The target was an extracellular protein from Bacteroidota that contains an endo-alpha-(1->5)-L-arabinanase C-terminal domain, and the sequence used may cover just one domain of it. Its binding site lay across several strands and adjoining loops, where many lysines and other polar residues accompanied a patch of isoleucines.

Target sequence: MKLFITLLLCGFGLISNAQTSKELIGKWKLVKETKDGVVTTPTDVYQVFMEDGIFQGINGSNSRKGKWKLSDDNKELTIKISIISIKFSVDYFDAKKRTISSDKTGKLEYVKVE

Starting minibinder, 73 residues: DDEEDDWDEEDDEEEFIQNIEDAFEILYFLVARIMNNPELSDEVKIKRIKRLLQWFAETIAKRIKKFLEKKAQ

The binder met this site with an acidic N-terminal loop, two helices and the loop between them. Its Trp7 lay against the target's Lys67, Trp68, Lys69, Thr78 and Lys80, while both helices rested on the target's Ile83 and Ile84. Helix 1 also reached the target's Asn59, Asn62 and Arg64, and helix 2 reached the target's Lys35 and Asp36.

Every structure and every effect on binding described here was computed rather than measured. Each trial made substitutions in the best design so far, called the reference, and was compared with it.

Trial 1 swapped in glutamate in place of Lys50, and the binder was predicted to bind just like the reference. Neither side chain at this helix 2 position kept any contact with the target, which probably explains why even a charge reversal made no difference. The starting design remained the reference.

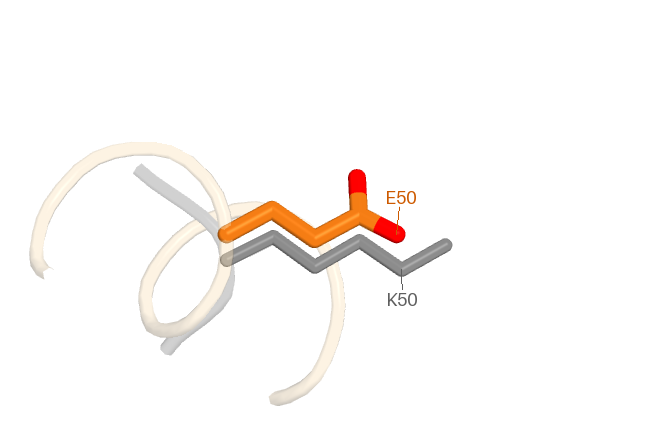
Glutamate (orange) in place of Lys50 (gray), with no target residue near enough to appear in the blue used for the target in close-ups. Dashes in these pictures mark polar contacts in a single prediction; the text goes by what most predictions agree on, which may be fewer bonds.

Trial 2 put glycine in place of Phe29 and alanine in place of Leu40, after which the predicted affinity was lower. In the reference, Phe29 on helix 1 rested against the target's Asn62, and Leu40 in the connecting loop against the target's Thr40. The variant could not be placed reliably on the target, so its contacts were unknown. Both substitutions removed packing surface, and glycine also tends to destabilize helices, so either could have been responsible. Neither was kept.

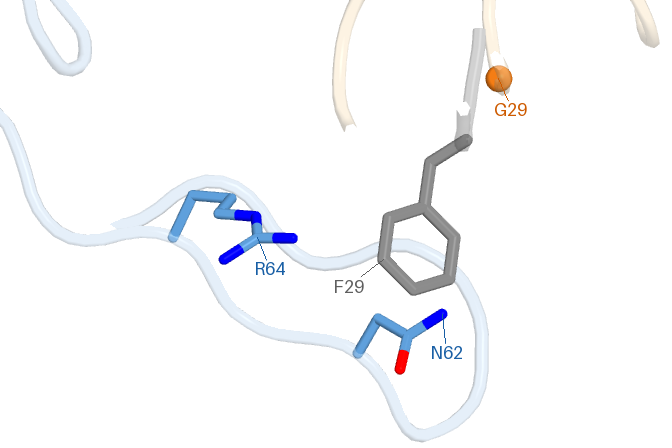
Glycine in place of Phe29, with the target's Asn62 and Arg64.

With valine in place of Phe29 and alanine again in place of Leu40, the computed affinity fell in trial 3. Once more there was no trustworthy pose to show what became of the packing on the target's Asn62 and Thr40. Glycine's flexibility therefore could not explain both results. Lost bulk could, although the two positions were never tested separately. This pair was also discarded.

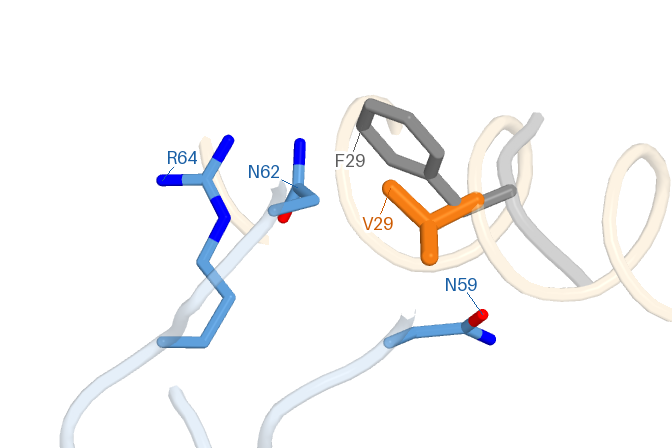
Valine in place of Phe29, with the target's Asn59, Asn62 and Arg64.

In trial 4, glutamate in place of Asp6 and phenylalanine in place of Trp7 left the modelled binder sticking just as before. Asp6 had formed a salt bridge with the target's Lys69, whereas Glu6 lay against that lysine and made a backbone hydrogen bond to it. Phe7 covered the same target residues as the tryptophan, suggesting that a smaller aromatic ring could serve in this loop. The binder's Arg63 also gained a hydrogen bond to the backbone of the target's Ile83, but the reference stood.

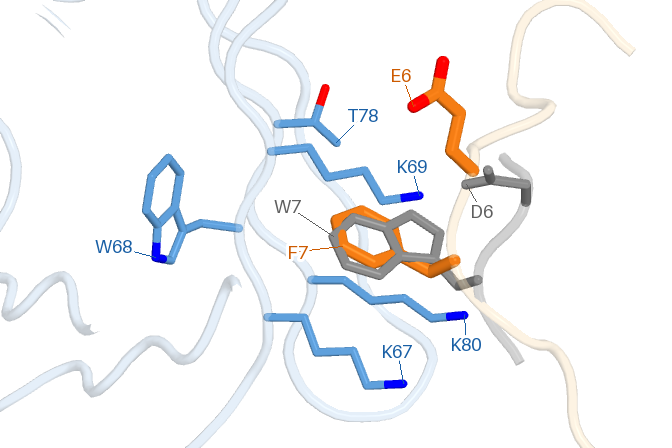
Glutamate in place of Asp6 and phenylalanine in place of Trp7, with the target's Lys67, Trp68, Lys69, Thr78 and Lys80.

The trial 5 variant, with threonine in place of Arg63, brought no predicted gain or loss. Arg63 on helix 2 had leaned on the target's Ile83 while holding its positive charge near the target's Lys80. Threonine removed that like-charge pairing and still touched Ile83, now joined by the binder's Thr59. Relieving the repulsion was apparently not enough, and the substitution was set aside.

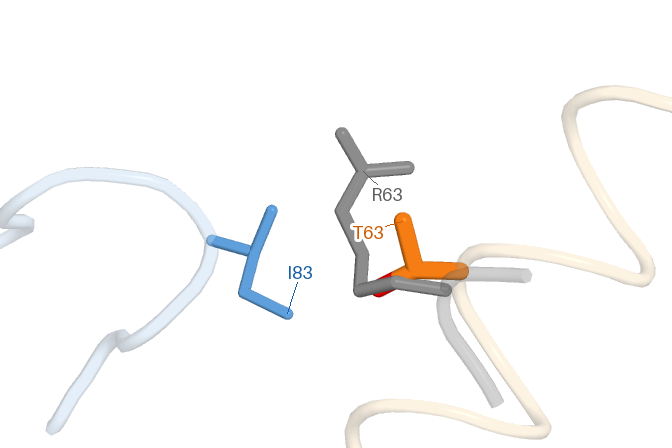
Threonine in place of Arg63, with the target's Ile83.

Carrying leucine in place of Asp2 and alanine in place of Arg48, the trial 6 variant was predicted to engage the target less strongly than the reference did. Asp2 in the N-terminal loop had no lasting contact, while Arg48 on helix 2 lay along the target's Lys35 and hydrogen-bonded to its backbone. The variant gave no dependable pose and was dropped. Losing the arginine seemed the likelier cause, but a paired change could not establish that.

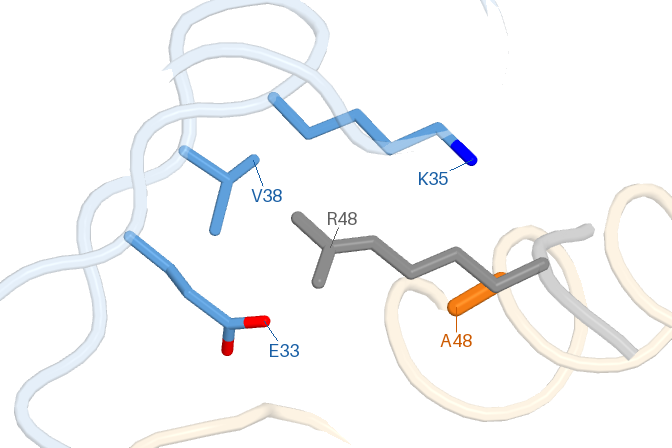
Alanine in place of Arg48, with the target's Glu33, Lys35 and Val38.

Trial 7 swapped in valine in place of Asp8, and predicted binding ended up level with the reference. The aspartate had only grazed the target's Lys67 and Lys80, and valine only grazed Lys67. An acid near lysines can look useful, but this loop residue seemed too loosely engaged to matter. Asp8 stayed.

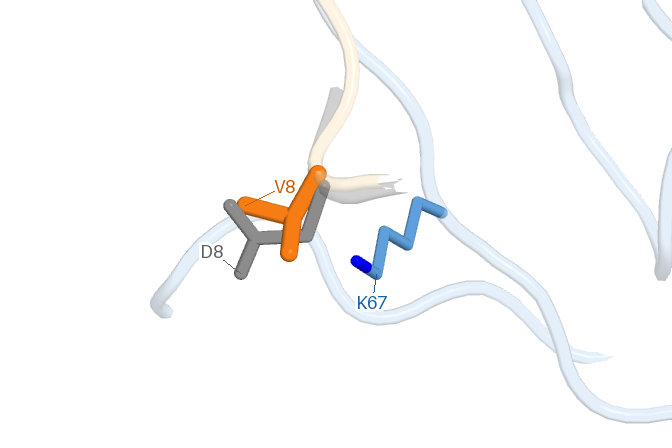
Valine in place of Asp8, with the target's Lys67.

After trial 8 put phenylalanine in place of Trp55, the predicted affinity was higher. Both rings on helix 2 sat against the target's Ile84, Ile86 and Lys104. Nearby, the binder's Thr59 came into contact with Ile84 as its Ile26 lost that contact. The smaller, wholly nonpolar ring may have let the helix settle better onto the isoleucines, which would make this a matter of fit among the same partners. This variant became the reference.

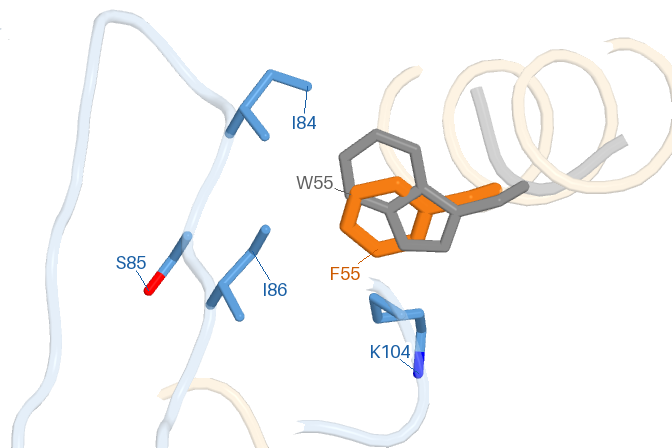
Phenylalanine in place of Trp55, with the target's Ile84, Ser85, Ile86 and Lys104.

With phenylalanine in place of Trp7 and tyrosine in place of Arg63, the computed affinity rose in trial 9. Phe7 merely brushed the target's Lys67 in this model, giving up the tryptophan's broad contact. Tyr63 kept the packing on the target's Ile83 without placing a positive charge beside Lys80. Elsewhere, the binder's Asn19 traded its backbone hydrogen bond to the target's Ser82 for contact with Ile83, and the binder's Arg33 gained a hydrogen bond to the target's Asn59.

Since threonine at position 63 had removed the charge without benefit, an aromatic ring against the isoleucine was a plausible source of the gain. Neither substitution was tested alone, however, and both were carried forward.

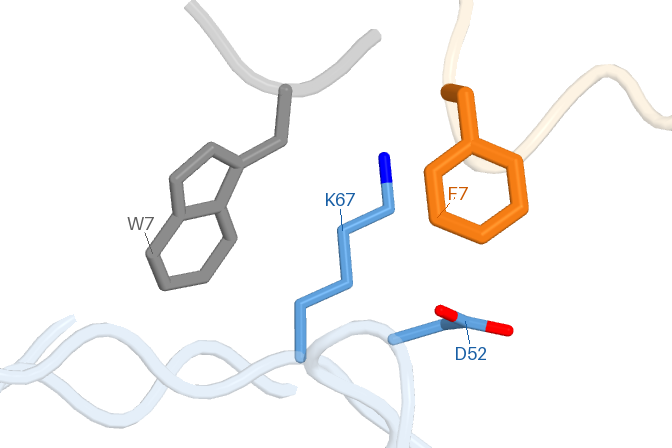
Phenylalanine in place of Trp7, with the old binder laid onto the new pose beside the target's Asp52 and Lys67.

In trial 10, tyrosine in place of Asn19 made the modelled binder stick less tightly. Like the asparagine, this helix 1 tyrosine touched the target's Ile83, and it added a backbone hydrogen bond to the target's Ser82. The binder's Glu25 gained a salt bridge with the target's Arg64, but its Phe55 lost contact with the target's Ile86. The bulky ring may have shifted the binder at the expense of more valuable nonpolar packing. Asn19 was retained.

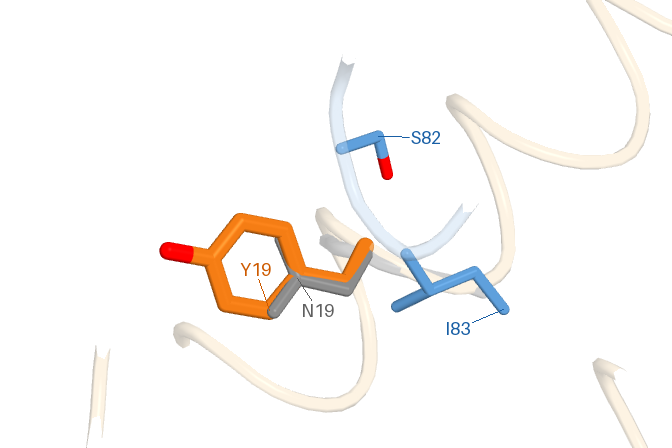
Tyrosine in place of Asn19, with the target's Ser82 and Ile83.

The trial 11 variant, with leucine in place of Arg48, was predicted to bind worse and was dropped. In the reference, the arginine formed a salt bridge with the target's Glu33 and a hydrogen bond to the backbone of the target's Lys35. Leucine still lay against Lys35 but could make neither bond. The binder's Arg33 switched from the target's Asn59 to Glu33, and its Leu40 and Val44 gained packing on the target's Thr40 and Val38, respectively, without making up the loss. Together with trial 6, this suggested that the arginine's polar bonds outweighed any repulsion from the nearby lysine.

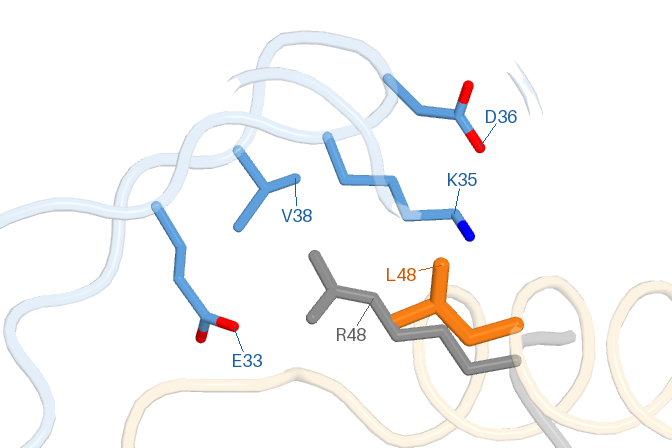
Leucine in place of Arg48, with the target's Glu33, Lys35, Asp36 and Val38.

With proline in place of Glu3 and glutamate in place of Asp8, the trial 12 variant was computed to engage the target as strongly as the reference did. Neither original loop residue had a stable partner. Pro3 settled against the target's Ser85 and Lys87, Glu8 stayed free, and the binder's Arg33 lost its hydrogen bond to the target's Asn59. The new packing was perhaps worth little, or was offset, and the pair was not adopted.

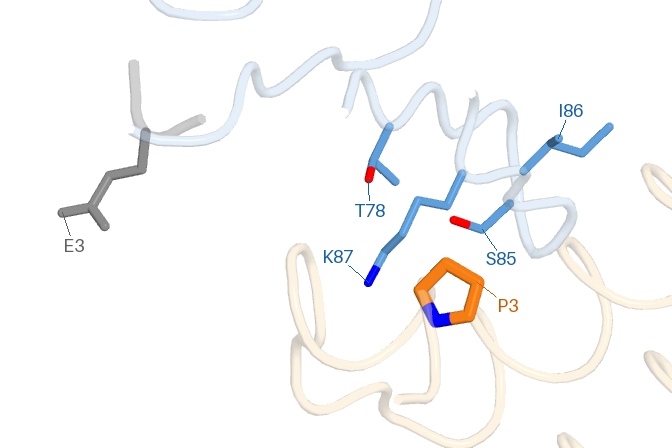
Proline in place of Glu3, with the old binder laid onto the new pose beside the target's Thr78, Ser85, Ile86 and Lys87.

Trial 13 swapped in tryptophan in place of Asp6 and asparagine in place of Lys47, and the binder was expected to bind much like the reference. Asp6 had no persistent contact in that reference, whereas Trp6 lay across the target's Lys67, Trp68 and Lys69. On helix 2, Asn47 gave up the lysine's faint contact with the target's Asp36. The binder also lost the bonds from its Arg33 to the target's Asn59 and from its Arg48 to the target's Glu33. Gains and losses may have cancelled, and the reference was unchanged.

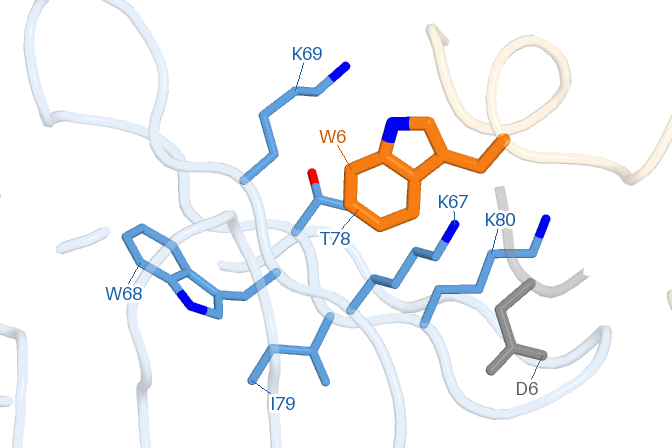
Tryptophan in place of Asp6, with the old binder laid onto the new pose beside target residues including Lys67, Trp68 and Lys69.

After trial 14 put glutamate in place of Asp22 and valine in place of Ala23, the predicted affinity was about the same. On helix 1, Asp22 had hardly reached the target's Ser82, while the longer glutamate rested on it and formed a salt bridge with the target's Arg64. Val23 extended the alanine's contact with the target's Ile83 to include Ile84. These favorable-looking contacts did not explain the lack of gain, and neither substitution was kept.

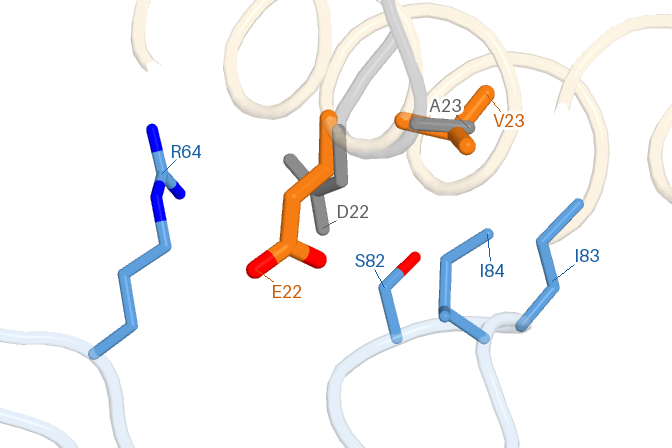
Glutamate in place of Asp22 and valine in place of Ala23, with the target's Arg64, Ser82, Ile83 and Ile84.

With proline in place of Glu3 and glutamate in place of Arg51, the computed affinity rose in trial 15. Unlike the unengaged Glu3, proline lay against the target's Lys87. On helix 2, Arg51 had paired with the target's Asp36, and Glu51 paired instead with the target's Lys35. The gain came despite the new acid's closeness to Asp36 and the loss of the salt bridge from the binder's Arg48 to the target's Glu33.

Proline had brought no gain as part of trial 12, which pointed toward Glu51 without isolating it. An acid may suit this spot because it offsets the positive charge where the binder's Arg48 meets the target's Lys35. Both substitutions entered the reference.

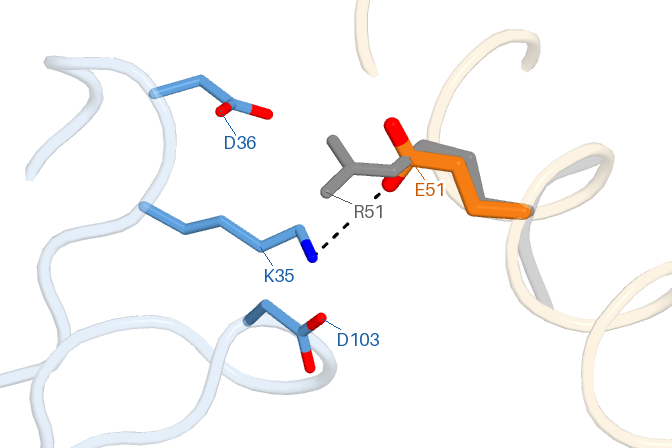
Glutamate in place of Arg51, with the target's Lys35, Asp36 and Asp103.

In trial 16, glutamine in place of Glu9 left the modelled binder sticking as tightly as before. The glutamate had formed a salt bridge with the target's Lys67, and glutamine held no steady contact. Salt bridges on flexible loops often contribute little because water competes for both charges, which may have been the case here. Glu9 was retained.

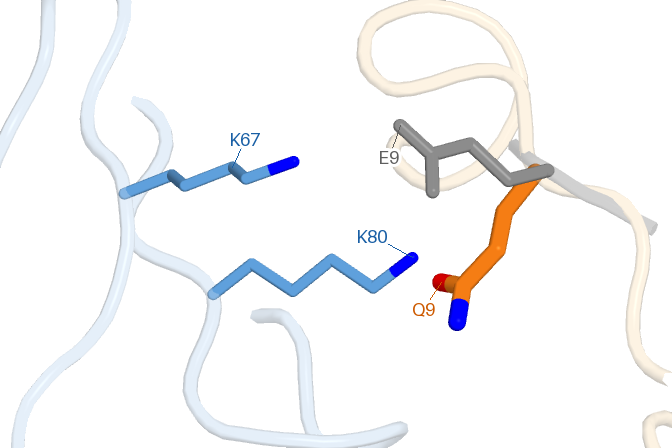
Glutamine in place of Glu9, with the target's Lys67 and Lys80.

The best design overall came from trial 15 and was predicted to bind far better than the start. It carried proline in place of Glu3, phenylalanine in place of Trp7, glutamate in place of Arg51, phenylalanine in place of Trp55 and tyrosine in place of Arg63.

Final sequence: DDPEDDFDEEDDEEEFIQNIEDAFEILYFLVARIMNNPELSDEVKIKRIKELLQFFAETIAKYIKKFLEKKAQ

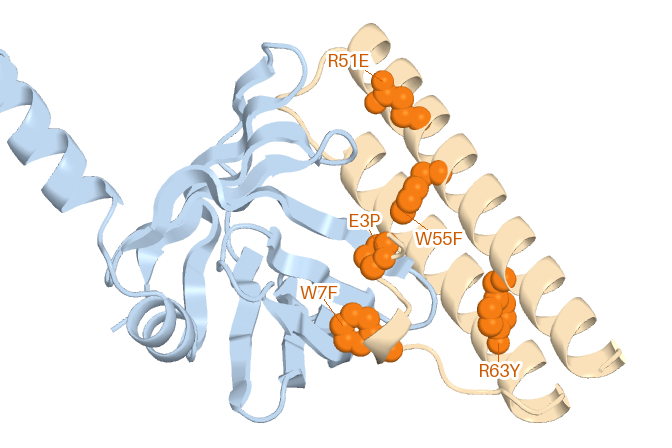
The whole final complex, with the target in pale blue, the binder in pale orange and the side chains that differ from the start as orange spheres.

The predictions favored a binder whose helix 2 covered the target's Ile83, Ile84 and Ile86 with well-fitting rings. Phenylalanine was preferred to tryptophan at binder position 55, with Phe56, Thr59 and Tyr63 completing that surface. Around the target's Lys35, they favored arginine at binder position 48, able to hydrogen-bond to the backbone, and probably an acid at position 51. The binder's N-terminal loop accepted either aromatic residue tried at position 7 and tolerated the loss of individual acids, but extra contacts there did not reliably help.

The changes to avoid, by these predictions, were a nonpolar replacement for the binder's Arg48, a bulky tyrosine at its position 19, and shrinking its Phe29 and Leu40 together.